How can a binder grip a surface where aromatic rings lie among charged side chains? Nonpolar groups gain from being covered, while charges and backbone groups need partners if they lose their water. This is the problem posed by a site on a DUF2255 family protein from a Chloroflexota bacterium, approached here with a nanobody.

The target sequence is: MKAFPPADLARLRREGEVRIEPAAQDRERPAKPIIWVVTDDSGVFVRSYLGARGKWYQRLRKDPRATLHVGRQRIPVRARAVSGGALNKRVDDAYLHKYGKRSPDSTAAMLKPNVRRTTLRLVPA

The starting nanobody is: QVQLVETGGGSVQAGDSLTLSCAASERLDEFVALGWYRQVPGKEREPVAALFVVLDKTNYADSVEGRFTISRDNAKNTMYLRMSSLKPEDTAVYYCAATRSLLRPDRYDYWGQGTQVTVSS

Computed backbone of the complex, before any changes:
């Protein structure tokens, strides 16, 4: 399994908002929606705050390739669905740690069951 | 492009009710937060009501709590501000607003053009 370069991990850990650009996009202008990214020792994780109806999430369900836009930097990634109560708890804690004090309502939204079920691990493409 | 268009403003008497509408060019449930602001000439725009969409959580300015209600109709892509027990101090231009920012959902990226509400004594 490829690892993210340490500089990329550090930036993903630090940045409050990033943009995701799914490789599979329809006729509309390519969307690069703002998303949150969390990290822990085991990886890099994202969730769709709209749950399963999030367009970027639905596109990654069909084609897991995407580009993360972190400022002007582009990081090619692939999404992997993940499951398991212990992993979801660690991802919950990562959201709380990174965003909980600054953005409590948005953090609470990220912890709802329908959003938790959309957890994806991102790996380098 | 997100477009927001307010309607329903006008002149009323103190104690009256009025409902403002805000039509959006996109689905309301794709935003993080929806809101209403108002501005009196010469003053800063001030928040009136907000709806955090995913939590269905509402917040109101102290001056309007109990009198105003923010709501939405997702099928019509329209949000509303129902204003009751209106007072002359509610006279302002009212703006609807929306944001997709999770980090700062109280800072709105999309704004309507405004609709005047005038409340006479």
């Amino acid at each position: 399994m490829k690892a993210f370069p340490p500089a990329d991990l550090a930036r993903l850990r630090r940045e409050g908002e990033v943009r995701i650009e799914p490789a599979a996009q329809d006729r509309e202008r390519p969307a690069k929606p703002i998303i949150w990214v969390v990290t822990d020792d085991s990886g890099v994780f994202v969730r769709s705050y709209l749950g399963a109806r999030g367009k970027w999430y639905q596109r990654l369900r069909k084609d897991p390739r995407a580009t993360l836009h972190v400022g002007r930097q582009r990081i090619p990634v692939r999404a992997r669905a993940v499951s398991g109560g212990a992993l979801n708890k660690r991802v919950d804690d990562a959201y709380l740690h990174k965003y909980g004090k600054r953005s409590p309502d948005s953090t609470a939204a990220m912890l709802k069951p329908n959003v938790r079920r959309t957890t994806l691990r991102l790996v380098p493409a | 492009q997100v477009q927001l268009v307010e309607t329903g403003g006008g002149s009323v008497q103190a104690g009256d009710s009025l409902t403002l509408s805000c039509a959006a060019s996109e689905r309301l449930d794709e935003f993080v937060a929806l809101g209403w602001y108002r501005q009196v000439p010469g003053k800063e725009r001030e928040p009136v009501a907000a709806l955090f969409v995913v939590l269905d959580k509402t917040n109101y300015a102290d001056s309007v709590e109990g009198r105003f209600t923010i709501s939405r109709d997702n099928a019509k892509n329209t949000m509303y501000l129902r204003m009751s027990s209106l007072k002359p101090e509610d006279t302002a231009v009212y703006y609807c607003a929306a944001t997709r920012s999770l980090l700062r959902p109280d800072r709105y990226d999309y704004w309507g053009q405004g609709t005047q509400v005038t409340v006479s004594s």

Residues are numbered sequentially along each chain, without an antibody numbering scheme. Every structure and binding outcome here comes from a computer model judging predicted interfaces, and none is measured. Each variant is made from, and compared with, the parent, meaning the best design so far.

What does the binder change Leu103Val do to target engagement? It is predicted to weaken it greatly. In the parent, this CDR3 leucine rests against the target's Glu17, Tyr99 and Arg102, with backbone hydrogen bonds to target Glu17 and Ser103. The variant has no reliable pose. Valine is shorter and branches next to the backbone, so it may fail to reach those surfaces.

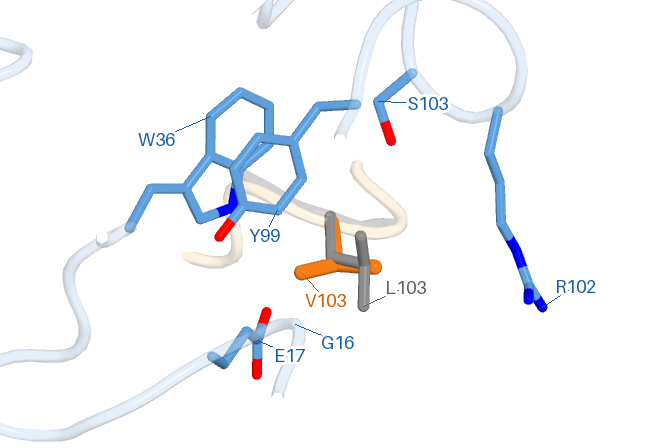
Leu103Val near target Glu17, Tyr99 and Arg102, with the old side chain gray, the new one orange and target residues blue. Only one of the repeated predictions is pictured each time, with dashes for its possible hydrogen bonds; the text follows the consensus of the predictions, so the two can differ.

Does Glu30Trp raise, lower or preserve binding? It raises predicted binding, and this variant becomes the parent. The CDR1 glutamate has a salt bridge to target Lys55 and a backbone hydrogen bond to target Tyr49, whereas tryptophan makes no lasting contact. The binder's Asp29 also loses its packing and backbone bond with target Arg53. These losses leave the gain unexplained.

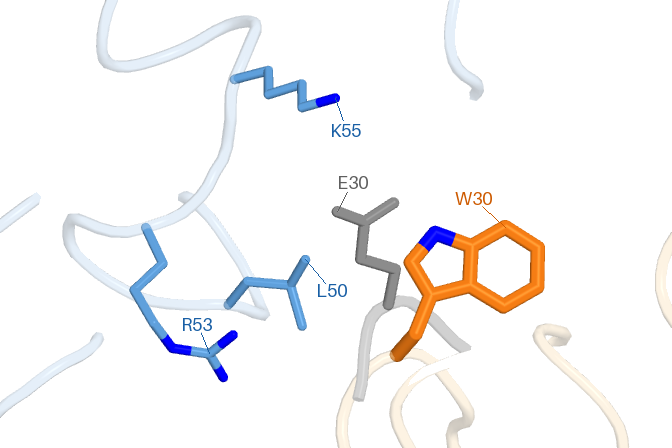
Glu30Trp with target Leu50, Arg53 and Lys55.

Do Phe31Lys and Leu102Gly together loosen the binder's hold? Yes, the predicted hold is greatly reduced. Phe31 in CDR1 only grazes target Tyr49, but Leu102 in CDR3 nestles against the target's Trp36, Tyr49 and Ser106, with a backbone hydrogen bond to that serine. The model cannot place the variant with confidence. Stripping the side chain from this aromatic patch is a plausible cause, though the lysine may contribute.

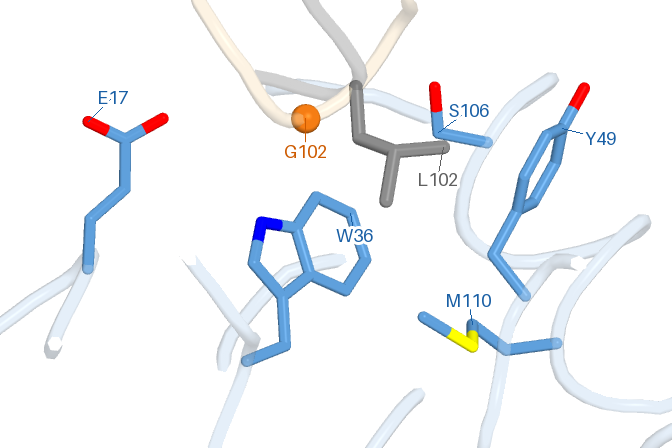
Leu102Gly laid onto the parent's pose, near target Trp36, Tyr49 and Ser106.

What is the verdict on Ala33Ser with Leu103Met? The pair is predicted to be beneficial, and both changes pass into the new parent. Position 33 in CDR1 has no steady target contact before or after. Methionine keeps leucine's current contacts with the target's Glu17, Trp36, Tyr99, Arg102 and Ser103, and also reaches Gly16, while the binder's Val54 leaves target Ala109. A longer, flexible chain may fit this pocket better, but neither change is tested alone.

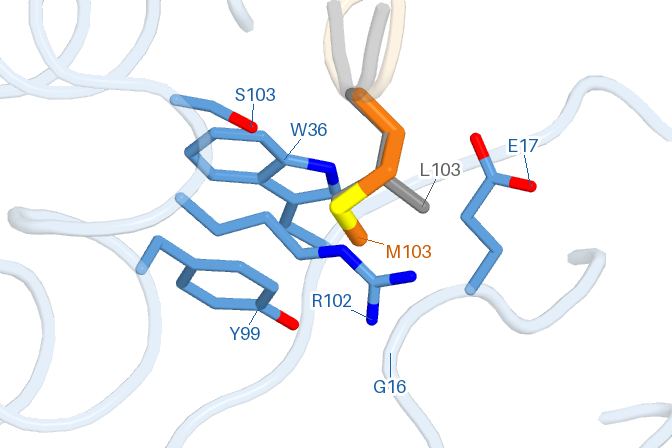
Leu103Met among target Gly16, Glu17, Trp36, Tyr99, Arg102 and Ser103.

How do Asp29Trp and Phe52Leu affect engagement? The model expects much weaker engagement. In CDR1, tryptophan lies against target Arg53 but gives up aspartate's salt bridge to it. In CDR2, phenylalanine spans the target's helical Asp105, Ser106 and Ala109, while leucine reaches only Asp105. The binder's Val54 picks up target Ala109 and Lys112, apparently too little to compensate. Either change could be responsible.

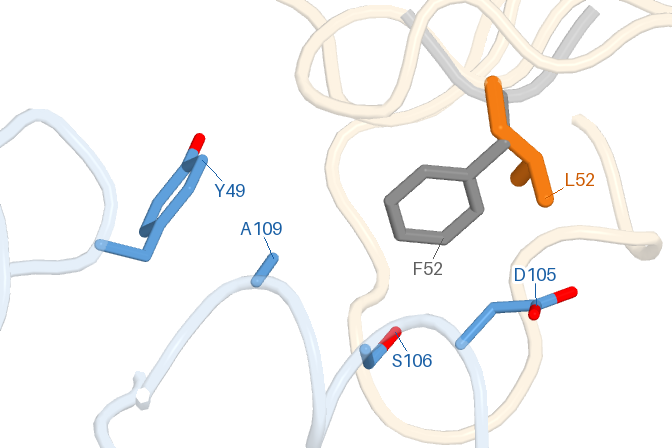
Phe52Leu beside target Asp105, Ser106 and Ala109.

Is binding raised, lowered or preserved by Leu102Ile? It is sharply lowered in the prediction. Isoleucine keeps the contacts with target Trp36 and Tyr49 and the backbone bond to target Ser106, but no longer packs against that serine. The binder's Val54 gains contact with target Lys112. The two isomers are similarly hydrophobic, so the position of the branch probably matters in this parent.

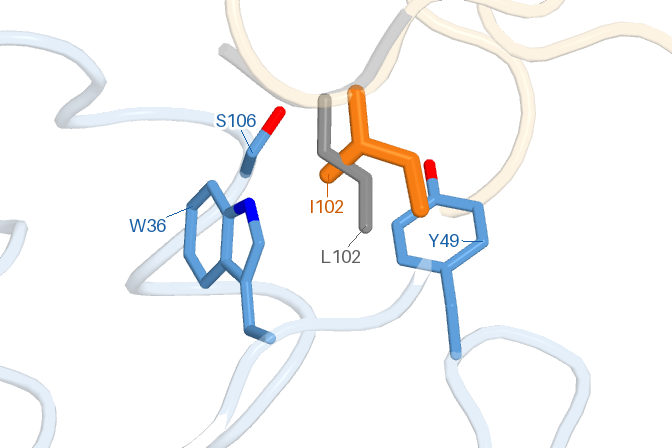
Leu102Ile with target Trp36, Tyr49 and Ser106.

Does Arg104Trp reduce the hold on the target? No, the computed hold is about the same, and the parent stays. This CDR3 arginine has no persistent target contact, and tryptophan merely brushes target Glu17. A large ring presumably offers little where so little of it meets the target.

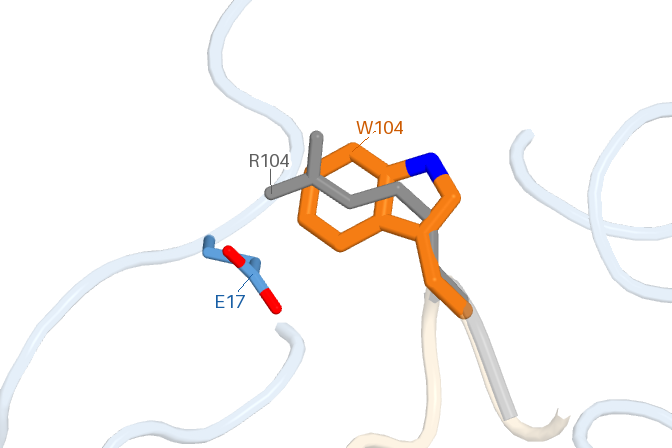
Arg104Trp near target Glu17.

How does Val54Leu fare together with Met103Leu? The combination is modelled as detrimental. In CDR2, Leu54 keeps valine's contact with target Tyr49, adds target Ala109 and forms a backbone hydrogen bond to target Lys112. Leu103 touches the same residues as methionine. The binder's Trp30 gains a backbone bond to target Tyr49, while its Phe52 loses target Ala109. The mostly added contacts do not account for the decline.

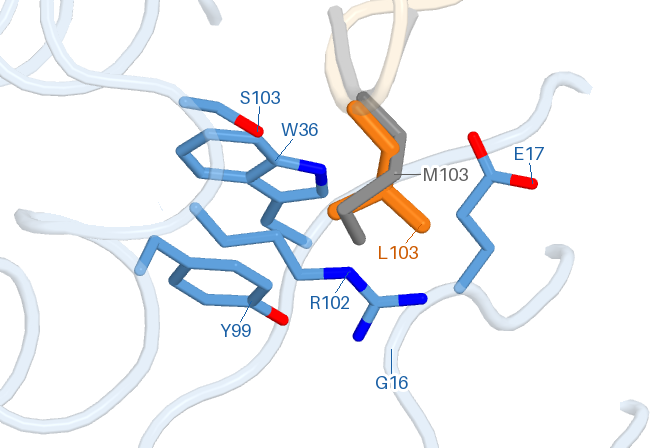
Met103Leu among target Gly16, Glu17, Trp36, Tyr99, Arg102 and Ser103.

What follows for engagement from Val54Leu with Leu102Ala? Far weaker engagement is predicted. The parent's Val54 touches target Tyr49, and its Leu102 covers target Trp36, Tyr49 and Ser106, but the variant finds no dependable pose. Alanine's methyl group probably leaves the aromatic patch underfilled, although Val54Leu may share the blame.

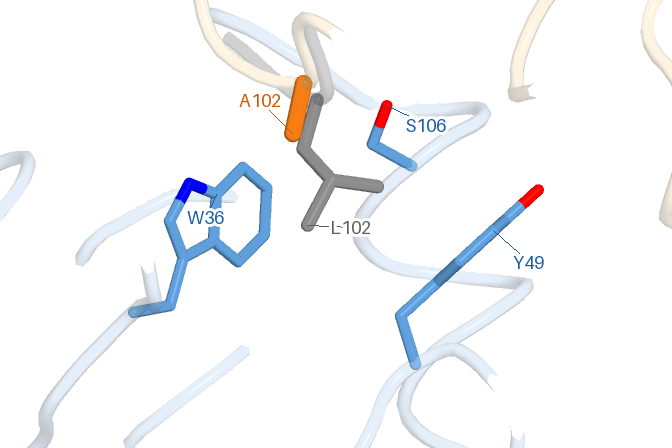
Leu102Ala placed on the parent's pose, with target Trp36, Tyr49 and Ser106.

Do Val54Ala and Leu102Asp raise, lower or preserve binding? They lower predicted binding severely. Both original side chains lean on target Tyr49, and the variant's placement is too uncertain to assign new contacts. Aspartate would bring a carboxylate against target Trp36 and Tyr49, where shedding its water is likely to be costly. This variant cannot separate that effect from the alanine's.

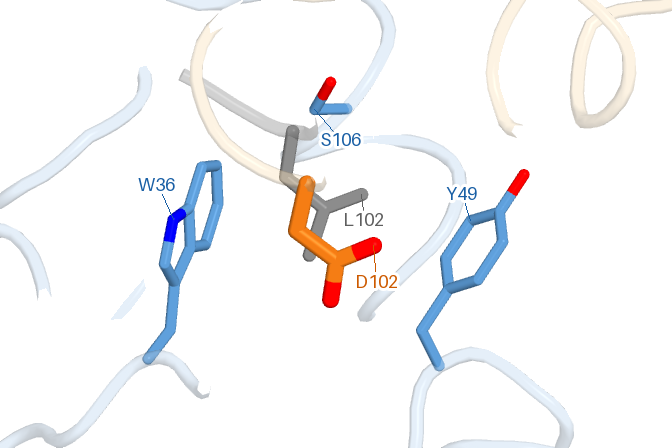
Leu102Asp overlaid on the parent's pose, beside target Trp36, Tyr49 and Ser106.

Does Arg27Lys weaken the binder's grip? No, the modelled grip is essentially unaffected, and arginine is retained. This CDR1 residue sits near the equally positive target Arg53, while lysine makes no regular contact. Any repulsion relieved seems to be minor.

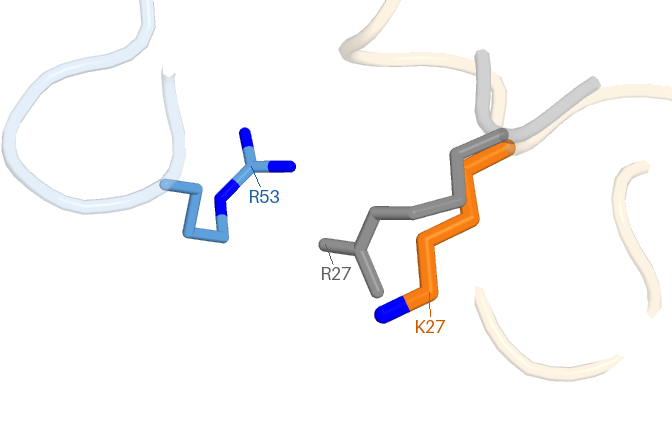
Arg27Lys near target Arg53.

What is the verdict on Phe31Gln with Pro105Leu? It is predicted to be strongly detrimental. Glutamine loses phenylalanine's faint contact with target Tyr49. In CDR3, proline skims target Ser106, and leucine skims both that residue and target Asp105. Contacts appear elsewhere, including a hydrogen bond from binder Ser101 to target Glu17, so the interface offers no clear explanation. The phenylalanine or the rigid proline may help shape the binder's loops.

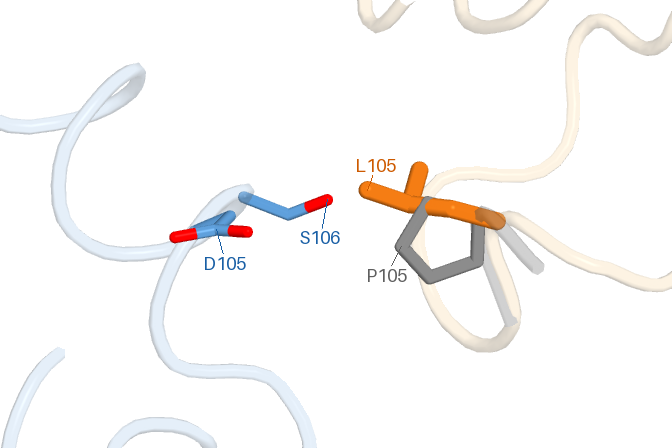
Pro105Leu beside target Asp105 and Ser106.

What consequence do Val54Ala and Leu102Ile have for engagement? The model expects stronger engagement, and the pair is carried into a new parent. Ala54 gives up valine's contact with target Tyr49 and makes a backbone hydrogen bond to target Lys112. Ile102 keeps target Trp36, Tyr49 and the backbone bond to Ser106, trading packing on that serine for target Met110. The binder's Asp29 regains its backbone bond to target Arg53, while its Phe52 loses target Ala109.

Leu102Ile alone fares far worse, so Ala54 makes the difference when isoleucine is present. Perhaps the smaller side chain lets isoleucine settle toward target Met110. Val54Ala is never tested by itself.

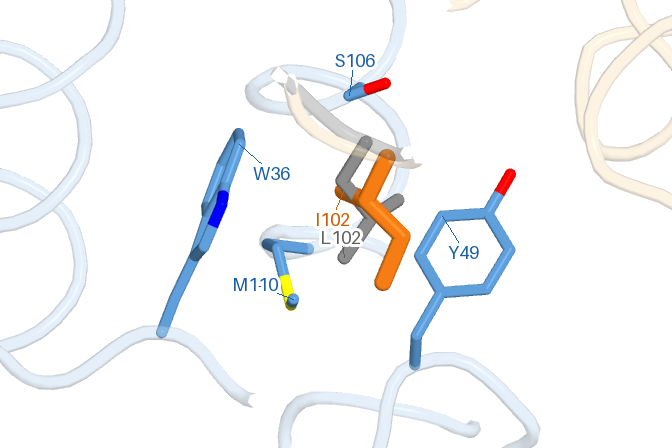
Leu102Ile with target Trp36, Tyr49, Ser106 and Met110.

Is binding raised, lowered or preserved by Asp29Glu with Pro105Glu? Computed binding is greatly lowered. The parent's Asp29 holds target Arg53 through a salt bridge and a backbone hydrogen bond, and its Pro105 lightly touches target Ser106. No trustworthy pose emerges for the variant. A longer acid might misalign the salt bridge, or losing proline might loosen CDR3.

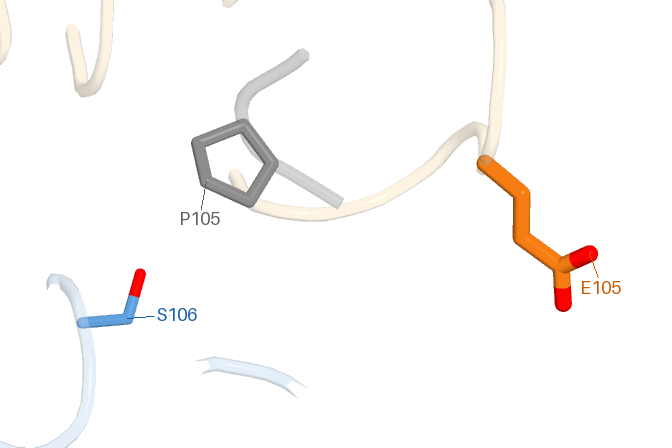
Pro105Glu laid onto the parent's pose, near target Ser106.

Does Phe52Leu on its own reduce the hold? Yes, the predicted hold drops sharply. Phenylalanine covers target Asp105 and Ser106, whereas leucine again reaches only Asp105. This isolates the change and suggests that the broad, flat ring suits the helix surface better than a smaller branched chain.

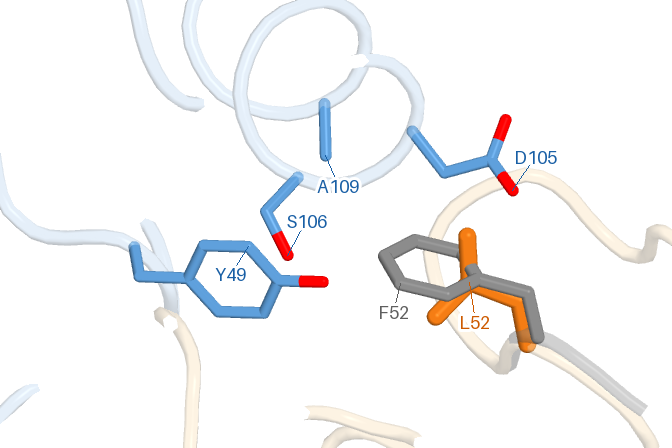
Phe52Leu with target Tyr49, Asp105, Ser106 and Ala109.

The best design overall carries Glu30Trp, Ala33Ser, Val54Ala, Leu102Ile and Leu103Met. It has a confidently modelled interface and is predicted to bind far better than the starting nanobody.

Its sequence is: QVQLVETGGGSVQAGDSLTLSCAASERLDWFVSLGWYRQVPGKEREPVAALFVALDKTNYADSVEGRFTISRDNAKNTMYLRMSSLKPEDTAVYYCAATRSIMRPDRYDYWGQGTQVTVSS

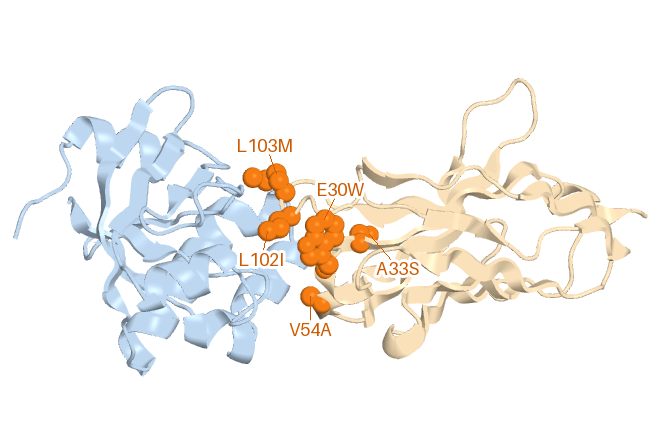
The final complex, with the target pale blue, the binder pale orange and side chains that differ from the start as orange spheres.

What does this target want from a binder? The predictions favor two sizeable nonpolar side chains in CDR3. Binder position 102 covers target Trp36 and Tyr49, with leucine when position 54 is valine or, better, isoleucine paired with Ala54. Position 103 favors a long chain against target Glu17, Trp36, Tyr99 and Arg102: methionine, introduced alongside Ser33, appears in the best design. Both positions also make backbone hydrogen bonds to target serines.

Around this core, the predictions favor keeping the binder's Phe52 against the target helix. The best design also retains salt bridges from binder Asp29 to target Arg53 and from binder Lys57 to target Asp105, though neither is tested in isolation. The changes tried at binder positions 27 and 104 matter little.

The model argues against valine at binder position 103 and leucine at 52. On evidence from paired changes only, it also disfavors tiny or acidic residues at 102 and replacing Asp29, Phe31 or Pro105. Extra contacts alone do not promise better predicted binding, and positions 54 and 102 are best chosen together.